Researcher: What are we working with?

Modeller: The target is a peptidyl-prolyl cis-trans isomerase from Flavobacteriales, possibly one domain of it. Such enzymes speed the flipping of the peptide bond before proline.

Target: MIRLLIVSIFLFTACKSKVVQYPVDYDKDEFMKFSQDRNKEILEEDNQLIKNYIDSTGVNYSKTNFGFWISNSAQYTETMAKGGDYVKYEYEVLDFDNNVVYSKKELGINDAILGKEDLPRGLHVTLQLIEKGDSATALYPSFLAFGGYGDRDRVGGNAPLIFKVKVLDIKKSAKQNPKN

Starting binder, 93 residues: SIMAEAEELVEENGGAPVEFPLKLEDGEAIVTITIVEMRLDDDGDEPLYFVDIQVLADDGDAPKSVSLYDVTESEVASMSDDDVERMARRLLE

In silico complex, binder last:
Amino acid sequence: MIRLLIVSIFLFTACKSKVVQYPVDYDKDEFMKFSQDRNKEILEEDNQLIKNYIDSTGVNYSKTNFGFWISNSAQYTETMAKGGDYVKYEYEVLDFDNNVVYSKKELGINDAILGKEDLPRGLHVTLQLIEKGDSATALYPSFLAFGGYGDRDRVGGNAPLIFKVKVLDIKKSAKQNPKN
Amino acid sequence: SIMAEAEELVEENGGAPVEFPLKLEDGEAIVTITIVEMRLDDDGDEPLYFVDIQVLADDGDAPKSVSLYDVTESEVASMSDDDVERMARRLLE
Repeated sequence: MIRLLIVSIFLFTACKSKVVQYPVDYDKDEFMKFSQDRNKEILEEDNQLIKNYIDSTGVNYSKTNFGFWISNSAQYTETMAKGGDYVKYEYEVLDFDNNVVYSKKELGINDAILGKEDLPRGLHVTLQLIEKGDSATALYPSFLAFGGYGDRDRVGGNAPLIFKVKVLDIKKSAKQNPKN
Repeated sequence: SIMAEAEELVEENGGAPVEFPLKLEDGEAIVTITIVEMRLDDDGDEPLYFVDIQVLADDGDAPKSVSLYDVTESEVASMSDDDVERMARRLLE
């Protein structure tokens, strides 16, 4: 009795990744136009994936002017962090299948002076939309996460991601006086 | 210009990045610019932008970037292509 269950059900998700192809010998303006057109396509696909995810969760998300969605009202307040402020926070990163890419335990407690740190682009903004002691979930298109290059670690290029963020502390900088 | 194209993307698509090649003495780099409208200024009259400039050289190092907070529209418009290229080259030094 031969139980040859070679289930060659490969997980063949060899999706044709959105390989960015840059023309050879283009001048700068032609390169920028090609890149711009390609990045619009990537953004539209990321946005559609995010919208489908939101629909599946039944959670109300606010779309920000920054091009990502957040699970709170996305309203700035005077007590939230701004550029130059110190923020202590923790976070977790998931993909849109809800697989954990980076766990909160692994990432630990982080801090930043906003505008002085090299953070994922959306995180710069998300940290300004959460009150001290509060949490929010941010849904990023890939260019607001790690972009076309990924993070040179677990995140490949053009990966939209979920960031679950908690702000632990905010220390306001000396306010710049907006005279003039 | 680089910044004019990037600003146009903010209006259309929520800030999809703009990329261009930067020639080096011994190779190339790709510069990636992200512009996102963050908020209005304190008076509620003018937009303030987040501007990120990222560069990745061919040598396989990790990308390097600088992020600018609370950039006014006039400051965005005043960044020449030479200014952007100078900032990108500085990240590579």

Researcher: What does the site look like?

Modeller: One side is a target helix with greasy F31, M32 and L43 set among the lysines K28 and K40. Around it lie F66, the charged loop K116-E117-D118, then R121 and H124, and finally F143, Y149 and R152. The binder's first helix and the loop after it lie along the target helix, its strands cover R121, H124 and Y149, and its last helix brings acids to K28. Both the structures and the changes in binding here are a computer model's predictions; nobody has observed them.

Researcher: Trial 1 is L9S. In the parent, L9 on the first helix rests against target Q36. Does the L9S variant hold on to the target more tightly in the model?

Modeller: Seemingly not; its predicted grip stays similar, so the parent stays. S9 makes no lasting contact with the target. Leucine's greasy side chain probably gains little from a polar partner like Q36.

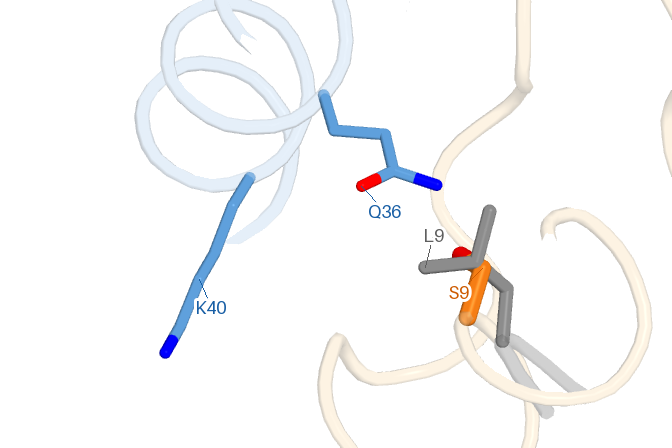
Close-up of L9S with target Q36 and K40; the old side chain is gray, the new one orange and the target's residues blue. These views use one predicted model apiece and draw its polar contacts as dashes; the text goes by what most predictions agree on, which may be fewer bonds.

Researcher: Trial 2 is A62V, in a loop where A62 only grazes target R152. Any predicted binding penalty from A62V?

Modeller: None, and no bonus either; the parent is unchanged. V62 still only grazes R152. The extra bulk is small and greasy, which offers a charged arginine little.

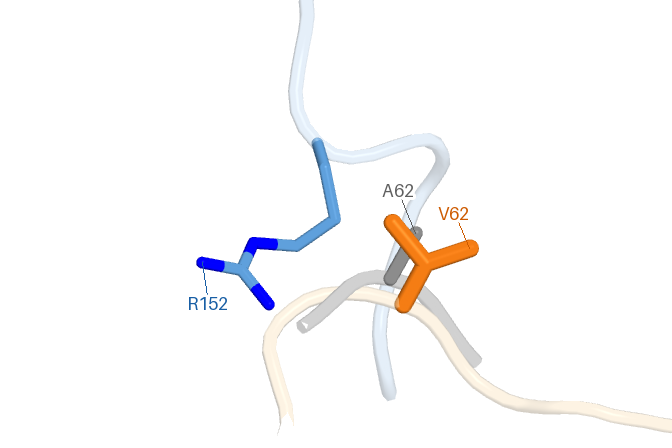
Close-up of A62V beside target R152.

Researcher: Trial 3 is D81P. D81, on the last helix, forms a salt bridge with target K28. What's D81P likely to do to binding?

Modeller: Likely diminish it, the model says, so the parent stays. P81 has no lasting contact with the target, and the salt bridge is gone. Proline carries no charge to offer K28, and it also stiffens the backbone; this trial can't separate the two.

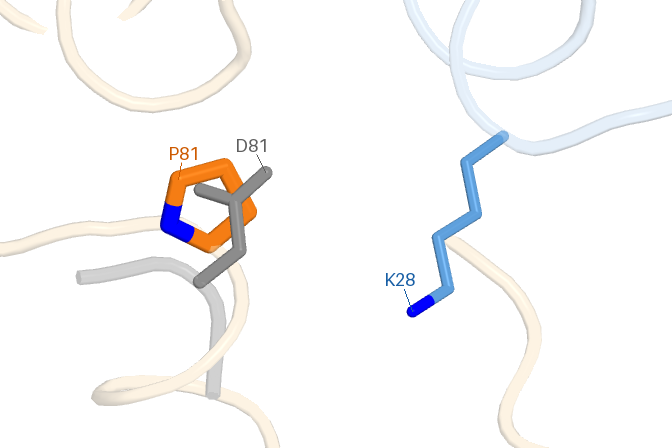
Close-up of D81P near target K28.

Researcher: Trial 4 tries D81I at the same position, again giving up the salt bridge to K28. Could you give me your best estimate of whether D81I strengthens, weakens or preserves binding to the target?

Modeller: Preserves it, by this estimate, and the parent carries on. I81 lies against K28 without pairing with its charge. Since this variant lacks the acid too, losing the charge alone probably doesn't explain the proline result. Proline's stiffness is the likelier culprit.

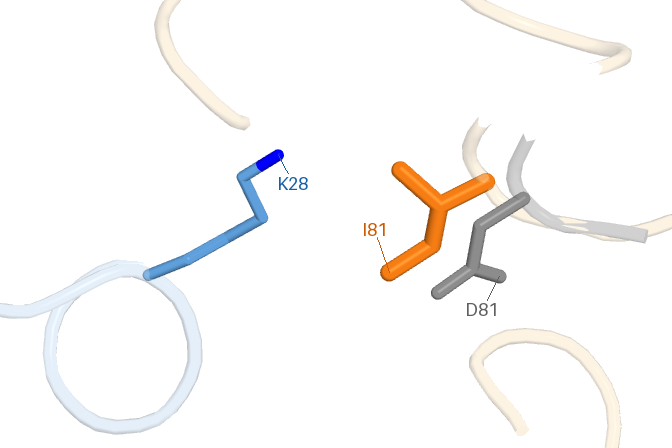
Close-up of D81I near target K28.

Researcher: Trial 5 is M38P. M38 sits in a loop, its side chain against target F66 and its backbone hydrogen-bonded to target Y76. Does the M38P variant hold on more tightly in the predictions?

Modeller: Seemingly not; its predicted grip loosens, and the parent stays. The binder settles differently, the bond to Y76 is lost, and P38 merely brushes F66, V125 and Q128. Proline is smaller and stiffer than methionine, so it probably covers less of this greasy patch.

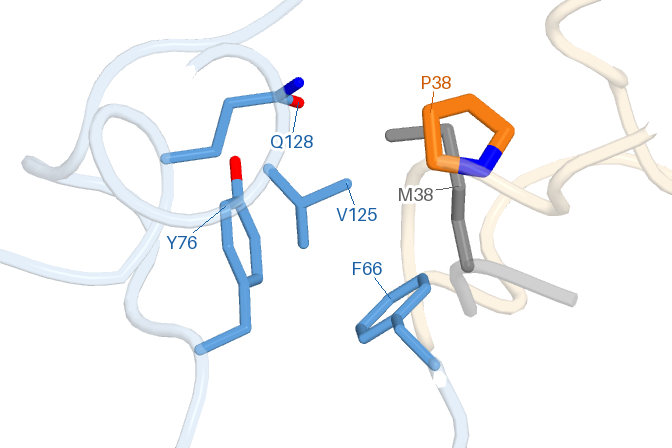
Close-up of M38P with target F66, Y76, V125 and Q128.

Researcher: Trial 6 is P17A. P17 follows the first helix, touching target N39 and F143, with a backbone hydrogen bond to N39. Any predicted binding penalty from P17A?

Modeller: Yes, a penalty, so the parent is kept. The modelled binder moves, and A17 just skims F143. Alanine is smaller, which probably leaves less greasy surface for that phenylalanine.

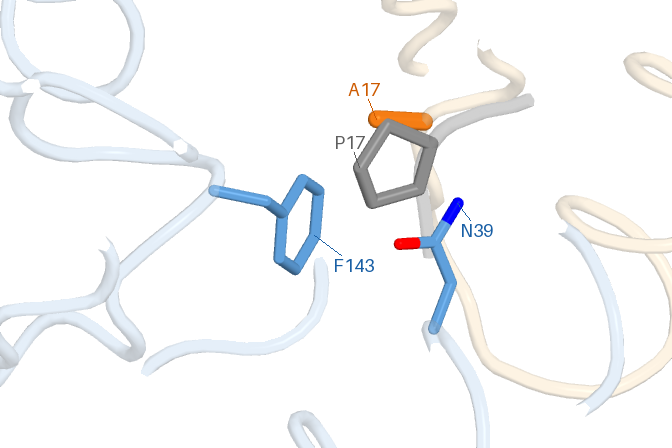
Close-up of P17A with target N39 and F143.

Researcher: Trial 7 is Y69L. Y69, in a loop, touches target G83, L114, G115 and H124, and hydrogen-bonds to H124, including its backbone. What's Y69L likely to do to binding?

Modeller: Likely enhance it, by the model's reckoning, so Y69L becomes the new parent. L69 keeps G83, L114 and G115 but gives up H124 and both kinds of hydrogen bond. Leucine is wholly greasy, which probably suits L114, and the lost bonds seem dispensable.

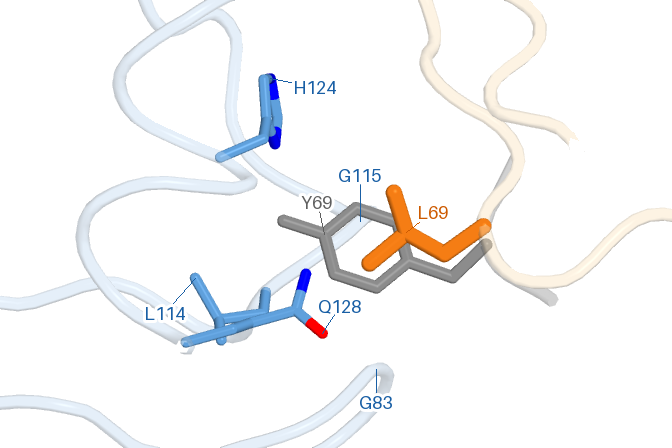
Close-up of Y69L with target G83, L114, G115, H124 and Q128.

Researcher: Trial 8 is I30L. I30 is a strand residue, resting on target Y22 in this parent. Could you give me your best estimate of whether I30L strengthens, weakens or preserves binding?

Modeller: Weakens, by this estimate; the parent remains Y69L. L30 meets F31 instead of Y22. The two side chains are equally greasy and differ only in shape, so fit is the likely issue. The contacts don't settle it: a hydrogen bond between binder S67 and target H124 disappears, but the D81-K28 salt bridge appears.

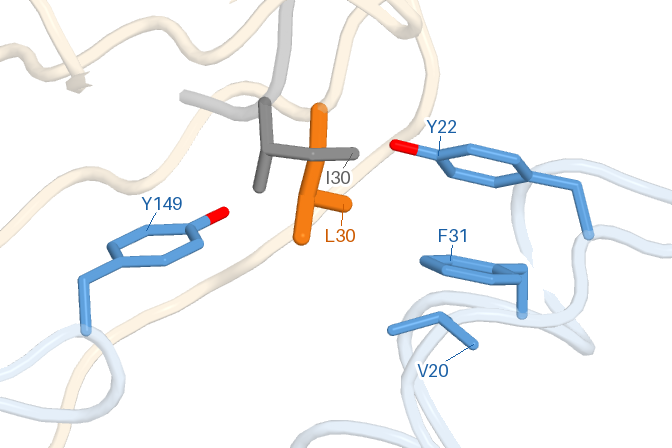
Close-up of I30L with target V20, Y22, F31 and Y149.

Researcher: Trial 9 joins three mutations, E11T/A16L/L69K. E11 has no lasting target contact, A16 touches N39 and L43, and L69 touches G83, L114 and G115. Does the E11T/A16L/L69K variant hold on more tightly in the model?

Modeller: Seemingly yes, so the triple variant becomes the parent. The modelled binder shifts. T11 just reaches target N65, L16 now covers N39, K40, L43 and F143, and K69 pairs with D118 while lying along K116 and E117. A larger greasy residue at 16 and a positive charge near D118 both make chemical sense, but the trial can't divide the credit.

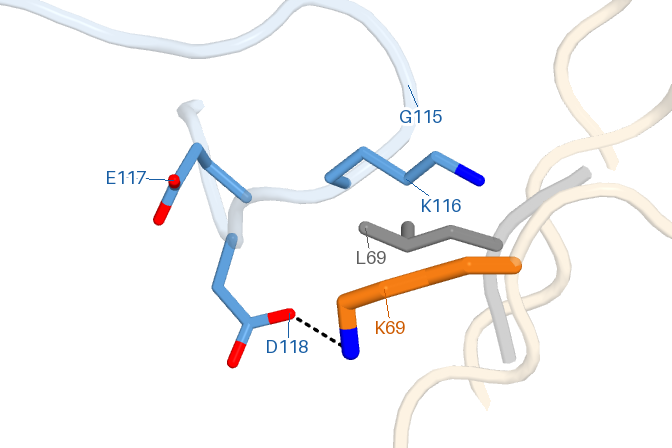
Close-up of L69K with target G115, K116, E117 and D118, the old binder laid onto the new pose.

Researcher: Trial 10 is E46Q, in a loop where E46 has no lasting contact with the target. Any predicted binding penalty from E46Q?

Modeller: None, and no bonus either; the parent stands. Q46 makes no lasting contact either. Removing a charge this far from any partner probably matters little.

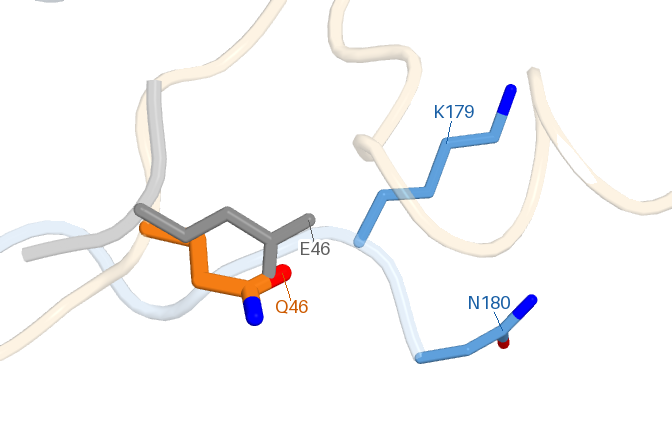
Close-up of E46Q with target K179 and N180.

Researcher: Trial 11 is P17N/I30V/E46L. P17 touches target N39 and F143, I30 touches F31, and E46 touches nothing lasting. What's P17N/I30V/E46L likely to do to binding?

Modeller: Likely diminish it, and by a large predicted margin; the parent stays. N17 hydrogen-bonds to N39 through its backbone and also to R121, V30 keeps F31, and L46 remains without a partner. N17 no longer rests on F143, perhaps because asparagine is polar, but the blame can't be split among the three.

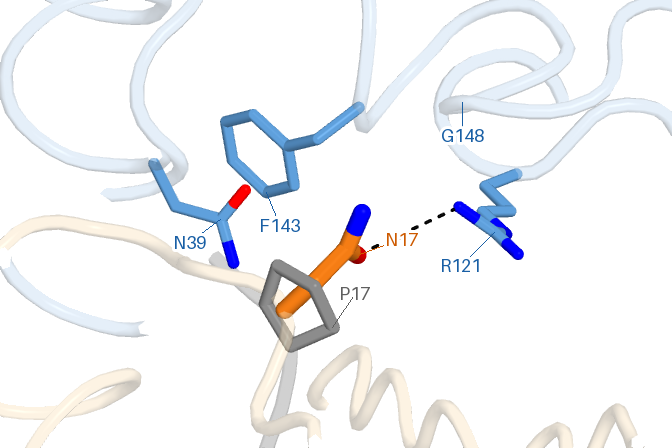
Close-up of P17N with target N39, R121, F143 and G148.

Researcher: Trial 12 is Q54Y. Q54, on a strand, hydrogen-bonds to target R121. Could you give me your best estimate of whether Q54Y strengthens, weakens or preserves binding?

Modeller: Strengthens, by this estimate, and Q54Y joins the parent. Y54 leaves R121 and lies against target Y149. One aromatic ring meeting another is a likely gain over glutamine's polar contact. Elsewhere, binder N13 gains a hydrogen bond to the backbone of N65, and T32 gains one to Y149.

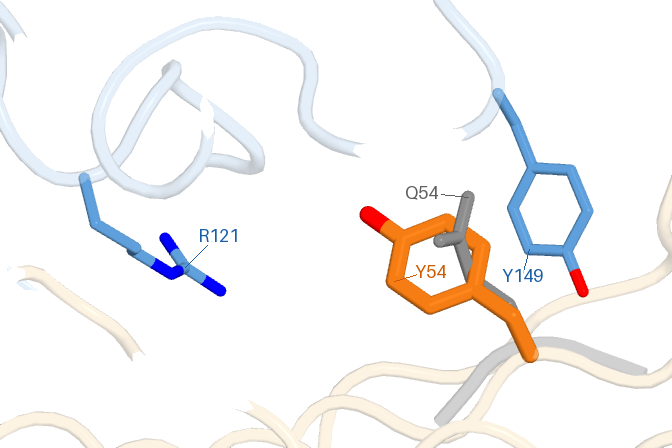
Close-up of Q54Y with target R121 and Y149.

Researcher: Trial 13 is L16A/F50L/L56R. L16 covers target N39, K40, L43 and F143; F50 touches G115, R121 and H124; L56 touches Y149. Does the L16A/F50L/L56R variant hold on more tightly in the model?

Modeller: Seemingly not; its predicted grip loosens greatly, so the parent stays. A16 keeps only F143, L50 only H124, and R56 still touches Y149. Less greasy surface at 16 and 50 is a plausible cause, though no single mutation is isolated.

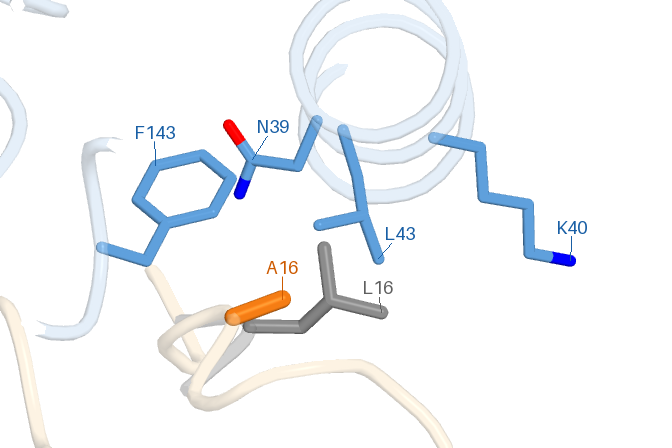
Close-up of L16A with target N39, K40, L43 and F143.

Researcher: Trial 14 is I2H/L9D/N13V. I2 touches target K28, L9 touches Q36, and N13 touches F66 and hydrogen-bonds to the backbone of N65. Any predicted binding penalty from I2H/L9D/N13V?

Modeller: Yes, a heavy penalty; the parent is kept. The model can't place this variant reliably, so its new contacts can't be read. Valine can't replace asparagine's side-chain hydrogen bond, but whether that drives the result is unclear.

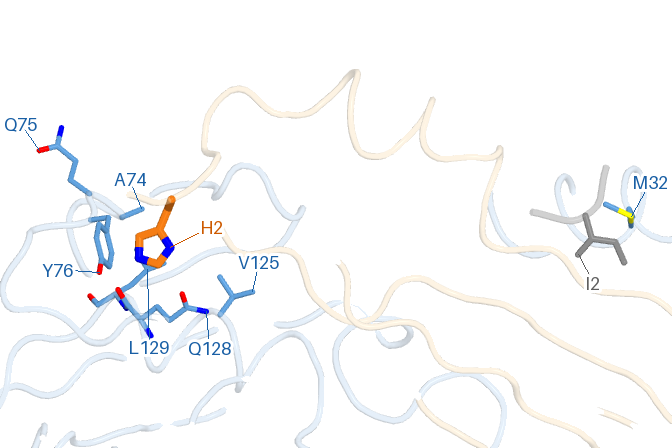
Close-up of I2H with target M32, A74, Q75, Y76, V125, Q128 and L129, the variant laid onto the earlier design's pose.

Researcher: Trial 15 is A29L/L40D/L56P. A29 and L40 have no lasting target contacts, while L56 rests on Y149. What's A29L/L40D/L56P likely to do to binding?

Modeller: Likely diminish it, again by a large predicted margin, so the parent stays. The binder is repositioned: L29 reaches target V19, D40 finds no partner, and P56 just grazes Y149. Proline's smaller, stiffer side chain may cost contact there, but the three mutations can't be untangled.

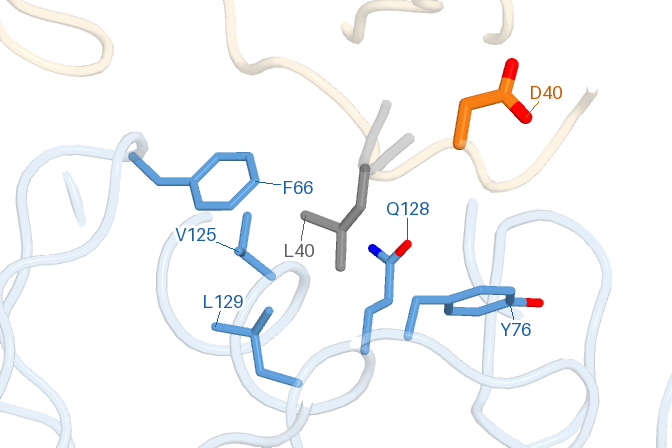
Close-up of L40D with target F66, Y76, V125, Q128 and L129.

Researcher: Trial 16 is I2L, on the first helix, where I2 touches target K28. Could you give me your best estimate of whether I2L strengthens, weakens or preserves binding?

Modeller: Preserves it, by this estimate, and the parent is unchanged. L2 touches both K28 and M32. The two residues are alike in size and greasiness, which probably explains the tie.

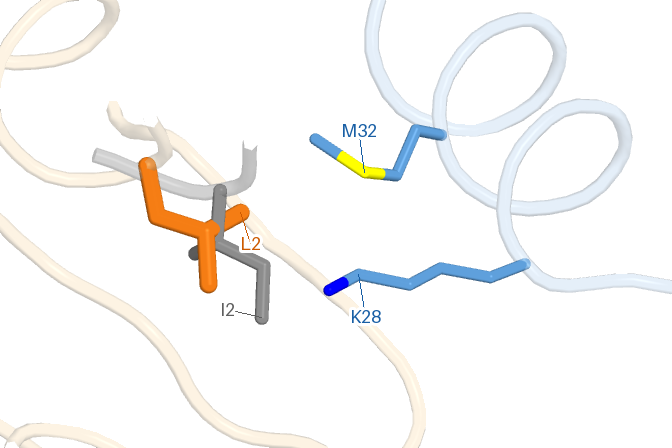
Close-up of I2L with target K28 and M32.

Researcher: So which design comes out on top?

Modeller: The parent from trial 12, predicted to bind far better than the start. It carries E11T, A16L, Q54Y and Y69K.

Final binder: SIMAEAEELVTENGGLPVEFPLKLEDGEAIVTITIVEMRLDDDGDEPLYFVDIYVLADDGDAPKSVSLKDVTESEVASMSDDDVERMARRLLE

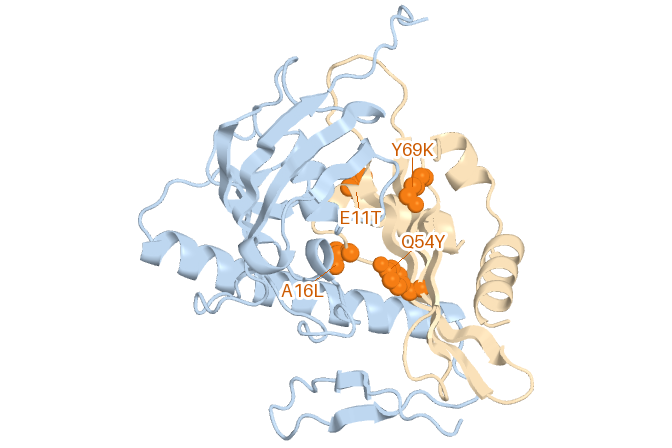
The whole final complex, target pale blue and binder pale orange, with the side chains that differ from the start as orange spheres.

Researcher: What does this target want from a binder?

Modeller: The predictions favor greasy side chains facing the target helix and F143. Proline suits position 17: alanine alone weakens predicted binding, and asparagine appears in a much weaker combination. Isoleucine suits 30, where even leucine costs something. Leucine at 16 looks helpful, but it is only ever changed alongside other residues.

Near Y149, an aromatic at 54 has the clearest support, since Q54Y is tested alone. L56 looks worth keeping, though arginine and proline there are tried only in combinations. The same caution covers F50, beside R121 and H124.

At 69, leucine beats tyrosine, and lysine, which can pair with D118, arrives with a further gain it shares with two other mutations. Acids facing K28, K40 and R121 match those charges, yet D81 can become isoleucine at no predicted cost.

Avoid proline at 38 and 81. Expect little from 46 or 62, or from swapping I2 for leucine; L9 tolerates serine. And don't just count contacts: Y69L loses hydrogen bonds and is still predicted to bind better.